# A minibinder against a helix-and-loop site on a DUF5131 family protein

A phenylalanine sat toward one end of this site, on a short stretch of helix, with isoleucines and an arginine nearby. It belonged to the target, a bacterial DUF5131 family protein, which was faced by a 73-residue, three-helix minibinder. All structures and binding effects described here were predicted, and none was measured.

Target sequence: MEIVNISKLIKTLNPVNGCTAGCVYCYARKINNRFKITADFEIPEFSPLRLKQIRQTTKSQTYFMTSMSDFSDWQEEWRTIVFDYIKDFPQHDFIFLTKFPERIHFQTDLQNVWIGATITAKNEKRRIDSLRSNIKSKNYFLTFEPLLNDLGELDLHDIKWIVIGPETGNRKGKITVKKEWVDNIMRQVDQQNVSVFMKDSLAPIVNPDDMRQKLPFNDRVENKEGELQISFNFQ

Starting binder: DEEERERRLFRLVREAGERIREILPDLSEAEVEFLVNRLEDRLYRAGGSEEEQKRLMQRYLDSLEDAHRRGRR

In silico complex, binder last:
Amino acid sequence: MEIVNISKLIKTLNPVNGCTAGCVYCYARKINNRFKITADFEIPEFSPLRLKQIRQTTKSQTYFMTSMSDFSDWQEEWRTIVFDYIKDFPQHDFIFLTKFPERIHFQTDLQNVWIGATITAKNEKRRIDSLRSNIKSKNYFLTFEPLLNDLGELDLHDIKWIVIGPETGNRKGKITVKKEWVDNIMRQVDQQNVSVFMKDSLAPIVNPDDMRQKLPFNDRVENKEGELQISFNFQ
Amino acid sequence: DEEERERRLFRLVREAGERIREILPDLSEAEVEFLVNRLEDRLYRAGGSEEEQKRLMQRYLDSLEDAHRRGRR
């Protein structure tokens, strides 16, 4: 099986840059420090001009819109502008991620919007409930990245997609993912019909037969030949 | 006019992204985008002629390359 890096399948587009969370494993803070770009990364900034890039392709794309921000830091006015813009692009899918779903309350009926929450450890599982109760969306997903312990029992109702990955980088004290943590997740996913994407960095940990890299996008597209979702993965 | 300025900005930003990928091939797409977005913001705030913006872009790229060389020690 060919294992791919998710960045070949999902593009990033960031109308908001900056994050108040201060996470020690934040890639944007790390690259900012390496190149001394700005001292103000902790102050989120909105650049709506960036949205115009979406018009430059007609081929369906999936855009991760919060790789440089947390969705809980988006002001209501920024969300309104972005969602009004992307509703005109039903051929594209747009992904928004937060570590703090308890801080956001909003509703969208857009079919091409995916709202998700980060769960890294067992004590963060209440975020799944907060996601589903505070945010009304047609599509929910979860990221278990970095996966830091065994998550135990999971209630995955209404969750359509899960991403699993280890902590990356060279942090002292970095936790190594155990295969049994992944196996426990997969057993429950198989019982609940959820699409799973395992980051390529997880490959040394799982058996080859257990590696999955399925994306849920274009579920409304006919899959009789199975090729539309499979073509996404043949790259 | 404003539309021409925006088209020029997008052209310069795309060029910078291609150059960053050449200079720093180990960066992920998200890391390149972070660097490109910061350049975009700087160019937008600075304004000026196309030549002035190209000089700002080149200085930015030079600074990334210098920081890269120092970090490889």
């Amino acid at each position: 099986m060919e294992i791919v890096n998710i960045s070949k399948l999902i593009k990033t587009l960031n109308p908001v840059n900056g994050c108040t969370a201060g996470c020690v494993y934040c890639y944007a803070r790390k690259i900012n420090n390496r190149f001394k770009i700005t001292a103000d990364f902790e102050i989120p900034e909105f650049s709506p001009l960036r949205l115009k890039q979406i018009r430059q392709t007609t081929k369906s794309q999936t855009y991760f819109m919060t790789s440089m921000s947390d969705f809980s830091d988006w002001q209501e006015e920024w969300r309104t502008i972005v969602f009004d813009y992307i509703k005109d692009f039903p051929q594209h899918d747009f992904i928004f991620l937060t570590k703090f779903p308890e801080r956001i309350h909003f509703q969208t009926d857009l079919q091409n919007v995916w709202i998700g929450a980060t769960i890294t450890a067992k004590n963060e599982k209440r975020r799944i409930d907060s996601l589903r109760s505070n945010i009304k969306s047609k599509n929910y997903f979860l990221t278990f990245e970095p996966l830091l312990n065994d998550l135990g029992e999971l209630d995955l109702h209404d969750i359509k997609w899960i991403v699993i990955g280890p902590e990356t980088g060279n942090r002292k004290g970095k936790i190594t993912v155990k295969k049994e943590w992944v196996d426990n997740i997969m057993r429950q996913v198989d019982q609940q019909n959820v699409s799973v994407f395992m980051k390529d960095s997880l490959a040394p940990i799982v058996n080859p037969d257990d590696m999955r890299q399925k994306l849920p996008f274009n579920d409304r597209v006919e899959n009789k030949e199975g090729e539309l979702q499979i073509s996404f993965n043949f790259q | 006019d404003e539309e021409e300025r925006e088209r020029r900005l997008f052209r310069l930003v795309r060029e910078a992204g291609e150059r960053i990928r050449e200079i720093l091939p180990d960066l992920s797409e998200a890391e390149v985008e972070f660097l490109v977005n910061r350049l975009e913001d700087r160019l937008y705030r600075a304004g000026g002629s196309e030549e002035e913006q190209k000089r700002l872009m080149q200085r930015y790229l030079d600074s990334l390359e210098d920081a890269h060389r120092r970090g490889r020690r």

Each trial altered the baseline, meaning the best design so far. Substitutions always refer to the binder.

## Helix 2 and its neighbours

In trial 1, with E33→Q, L35→K and R38→P in place, the binder was predicted to bind far worse. Binder E33 had hydrogen-bonded to target T12 and N14, L35 had rested against target I31, F35 and I37, and R38 had formed a salt bridge with target E45. No reliable pose emerged, but a charge in a hydrophobic patch and a proline within a helix were both plausible liabilities.

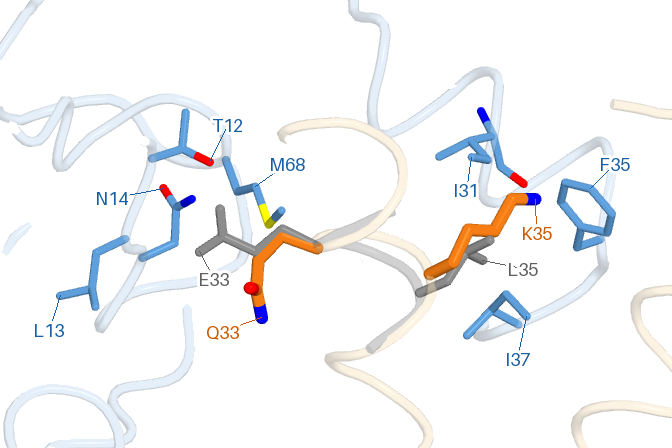
E33→Q and L35→K, overlaid on the earlier pose near target T12, N14, I31, F35 and I37, with old side chains gray, new ones orange and target residues blue. Dashes in these pictures mark polar contacts in a single prediction; the discussion ignores those that don't recur across predictions.

Trial 2, with E33→Q and Y60→M, underperformed the baseline in the predictions, and its placement was uncertain. Glutamine removed the charge facing target T12 and N14, while methionine replaced a helix 3 ring that had touched target I37. Either could have mattered.

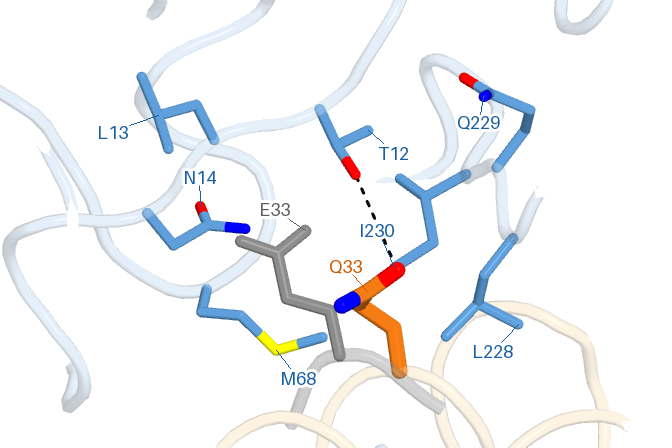
E33→Q near target T12, L13, N14 and M68.

Once L27→F and N37→R were introduced in trial 3, predicted binding became far looser. Binder L27, in the loop before helix 2, had contacted target I31, and N37 had hydrogen-bonded to target R50. Arginine facing arginine might have been repulsive, though the model offered no dependable pose to check.

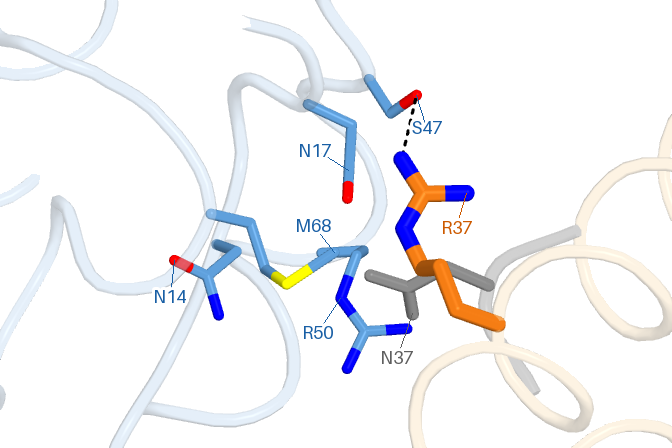
N37→R near target N14, S47 and R50.

## Helix 3 and target R34

Introducing G71→S in trial 4 left computed binding about the same. Glycine had made no lasting contact, and serine only grazed target R34, apparently too lightly to matter. The baseline was unchanged.

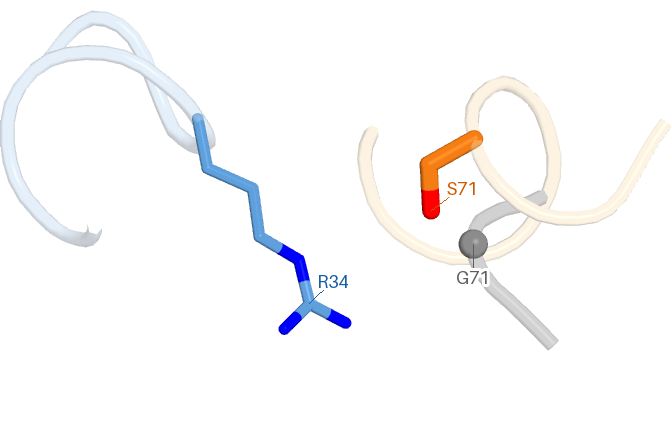
G71→S beside target R34.

With H68→D and G71→S in trial 5, the binder was expected to bind better, and both were carried forward. The histidine's hydrogen bond to target R34 became a salt bridge from aspartate. Since serine alone had done little, this charge pairing was the likely source of the gain.

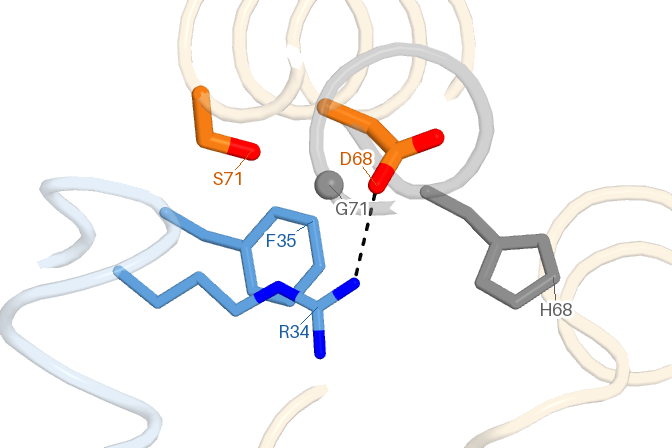
H68→D and G71→S near target R34 and F35.

## The flanks and the start of helix 2

Trial 6, with E6→K and L27→M, fell far below the baseline in the predictions. Binder E6, on helix 1, had formed a salt bridge with target K52, and L27 was by then resting on target F35. No trustworthy pose resulted, but lysine would presumably have repelled the old salt-bridge partner.

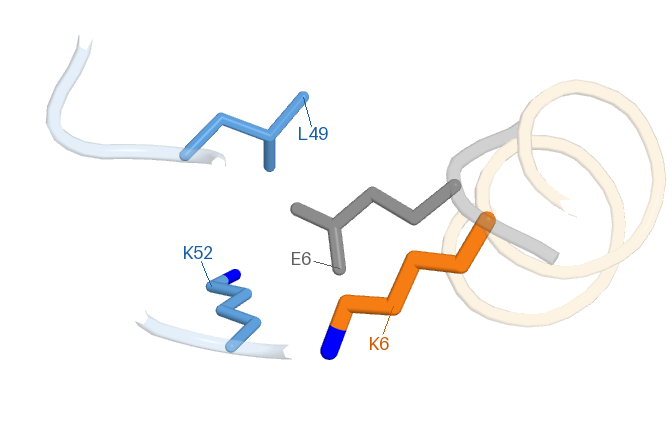
E6→K, overlaid on the earlier pose near target L49 and K52.

Once E33→R and E40→D were made in trial 7, the binder was predicted to bind far more loosely, with no settled pose. The first reversed the charge beside target T12 and N14, and the second shortened the acid paired with target R50. Every replacement of binder E33 had now fared poorly, although always alongside other substitutions.

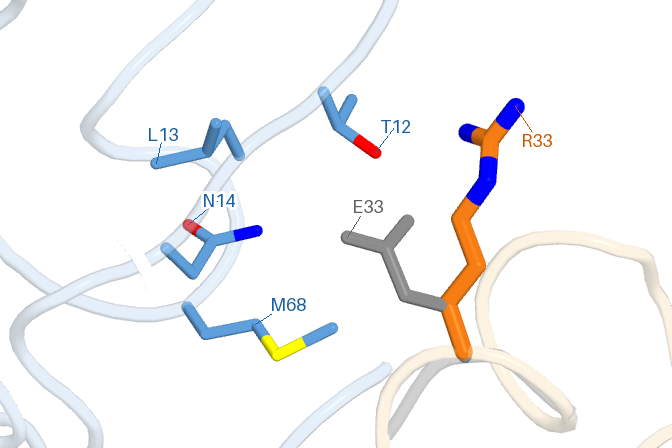
E33→R, overlaid on the earlier pose near target T12, L13, N14 and M68.

Introducing L24→M, Y60→Q and S71→E in trial 8 gave much looser predicted binding. Binder L24 in the loop and Y60 on helix 3 had covered target F35 and I37 respectively, while S71 had only brushed target R34. Poorer hydrophobic cover was a possible cause, but the new contacts could not be determined.

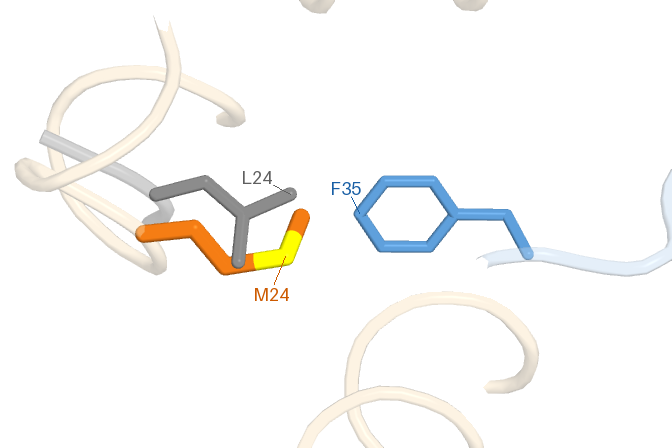
L24→M beside target F35.

With L24→F and A30→L in trial 9, the binder was computed to bind better, and this became the baseline. Phenylalanine kept the contact with target F35, now between aromatic residues. Alanine had touched only target Y27, whereas leucine also reached target S67 and M68. Fuller packing may have outweighed the loss of the salt bridge between binder R38 and target E45, though neither substitution was tested alone.

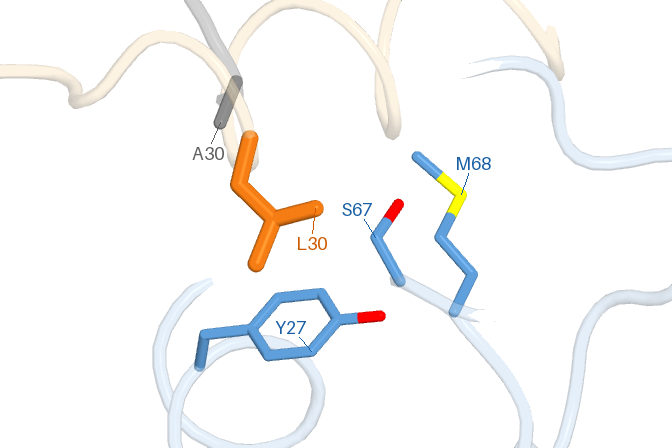
A30→L near target Y27, S67 and M68.

## The face of helix 2 and the surrounding contacts

Trial 10, with N37→D, R38→V and E40→F, outperformed the baseline in the predictions, and all three were kept. Binder D37 traded asparagine's backbone hydrogen bond with target R50 for hydrogen bonds to target Q53 and the backbone of target N14. V38 retained the contact with target I37. F40 gave up the salt bridge to target R50 and lay against target R50, K52 and Q53, whose side chains offer a ring some nonpolar surface. Binder E6 meanwhile switched from target K52 to R55. The credit could not be divided.

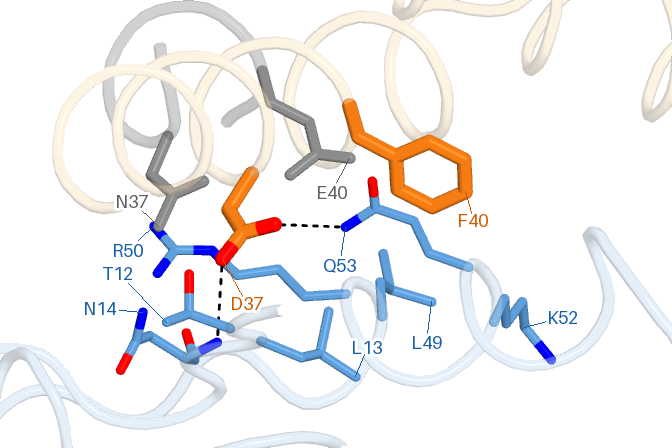
N37→D and E40→F near target L13, N14, R50, K52 and Q53.

Once F10→I, E29→Y and F34→K were introduced in trial 11, modelled binding became far looser and the binder shifted. Binder F34 had nestled among target N17, I31, I37 and M68, of which lysine retained only M68. On helix 1, I10 lost the contact with target R55, while Y29 moved from target S7 to Q229. Replacing a ring with a charge in a largely hydrophobic pocket seemed the likeliest harm.

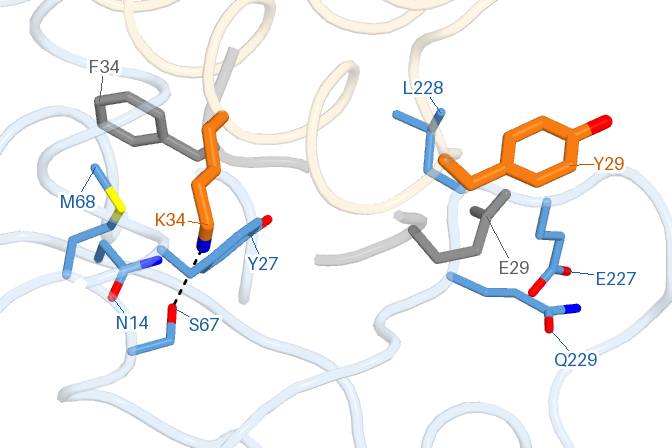
F34→K and E29→Y near target N14, Y27, M68 and Q229.

Introducing F10→T, D37→N and A67→E in trial 12 gave looser predicted binding. Binder F10 had spanned target Q53, R55 and Q56, but threonine reached only Q56. N37 kept the hydrogen bond to target Q53 but exchanged the one to target N14 for a backbone bond with target R50. E67 touched target F35 and K36, as alanine had. The changes at positions 10 and 37 were the more apparent suspects.

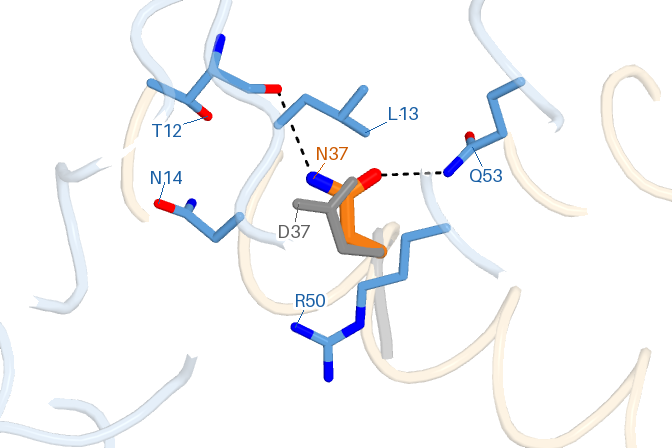
D37→N near target L13, N14, R50 and Q53.

With F24→Y, L35→V and D68→E in trial 13, the binder was expected to bind far worse, and its pose moved. Binder Y24 still touched target F35 and added target R34, and E68 preserved the salt bridge to that arginine. The shorter V35 kept target F35 but lost I37, and binder E33 lost its hydrogen bond to target T12. Such conservative substitutions may together have unseated the binder, though the contacts did not single out a cause.

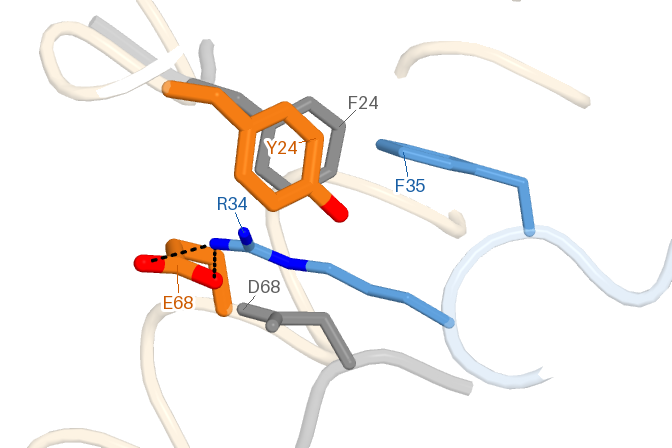
F24→Y and D68→E near target R34 and F35.

Trial 14, with D41→E alone, surpassed the baseline in the predictions and replaced it. Aspartate had by then only skimmed target S47, L49 and R50. Glutamate hydrogen-bonded to target S47, packed against L49 and formed a salt bridge with R50. Its extra methylene probably brought the same charge within reach of these partners. Binder R14 also gained a hydrogen bond to target Q56.

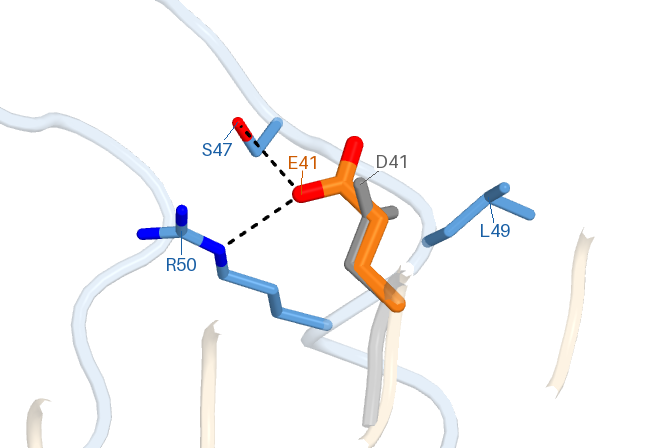
D41→E near target S47, L49 and R50.

Once R14→Q and D37→H were made in trial 15, the binder was predicted to bind more loosely. Binder Q14 lost the hydrogen bond to target Q56. H37 touched target L13, R50 and Q53 but lacked aspartate's hydrogen bonds to target N14 and Q53. As in trial 12, the result was consistent with a preference for aspartate, without isolating it.

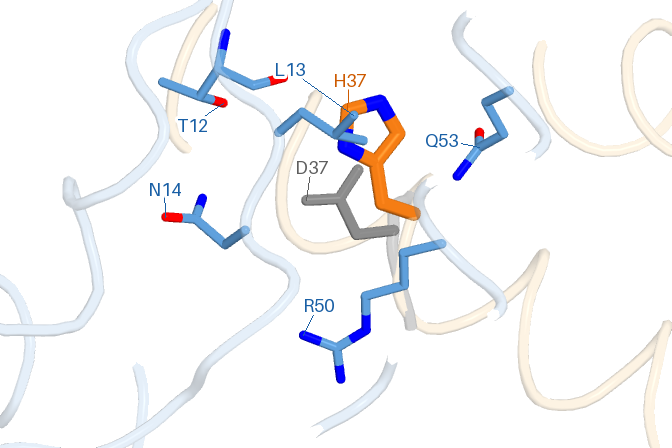
D37→H near target L13, N14, R50 and Q53.

Introducing L30→P and V36→S in trial 16 left predicted binding about level, so the baseline stood. Proline kept leucine's contact with target T12 and exchanged target S67 for S7, perhaps being tolerated because it lay near the start of helix 2. Binder V36 had scarcely reached target Q53, and serine made no lasting contact. Hydrogen bonds from binder R14 and D37 were also lost, so the contacts did not fully explain the tie.

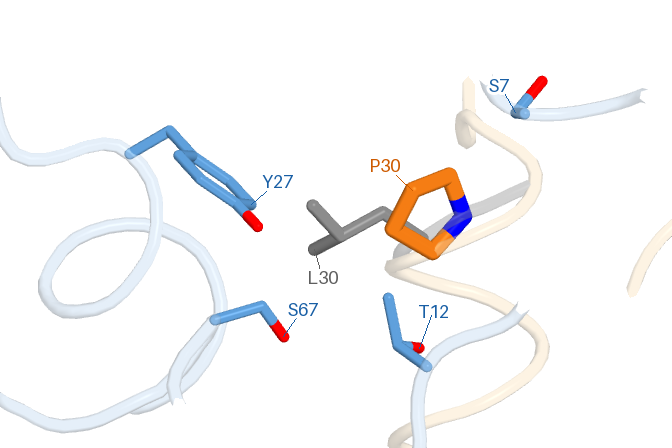
L30→P near target S7, T12, Y27 and S67.

## The whole interface

The best design came from trial 14 and carried L24→F, A30→L, N37→D, R38→V, E40→F, D41→E, H68→D and G71→S. It was predicted to bind far better than the starting design, with a confidently modelled interface.

Final binder: DEEERERRLFRLVREAGERIREIFPDLSELEVEFLVDVLFERLYRAGGSEEEQKRLMQRYLDSLEDADRRSRR

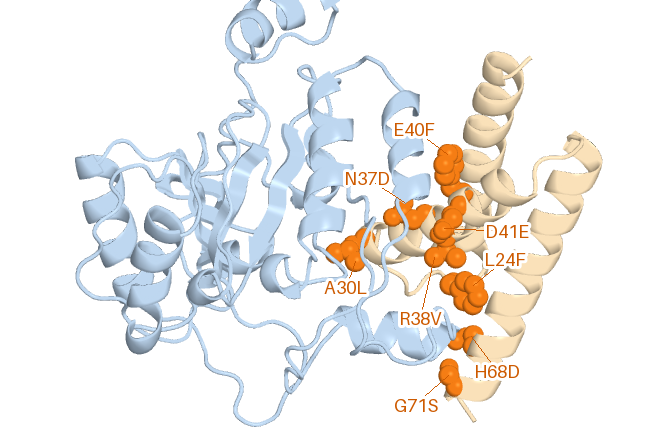
The final complex, with the target pale blue, the binder pale orange and side chains that differ from the start shown as orange spheres.

The predictions favored hydrophobic cover over target I31, F35, I37 and M68, supplied by binder F24, L27, F34, L35, V38 and L64. Toward the other end, they favored aromatic rings at binder positions 10 and 40, lying along target K52, Q53, R55 and Q56.

They also favored acids of suitable length around this packing. The clearest cases were glutamate at binder position 41 for target S47 and R50, and aspartate at 68 for target R34. Support for binder E6 near target R55, E33 at target T12, and D37 between target N14 and Q53 came only from combined substitutions. Binder positions 30, 36 and 71 appeared more permissive.

On the same combined evidence, the predictions argued against positive charge at binder positions 6, 33, 34, 35 and 37, smaller side chains at 10 and 35, and proline in the middle of helix 2.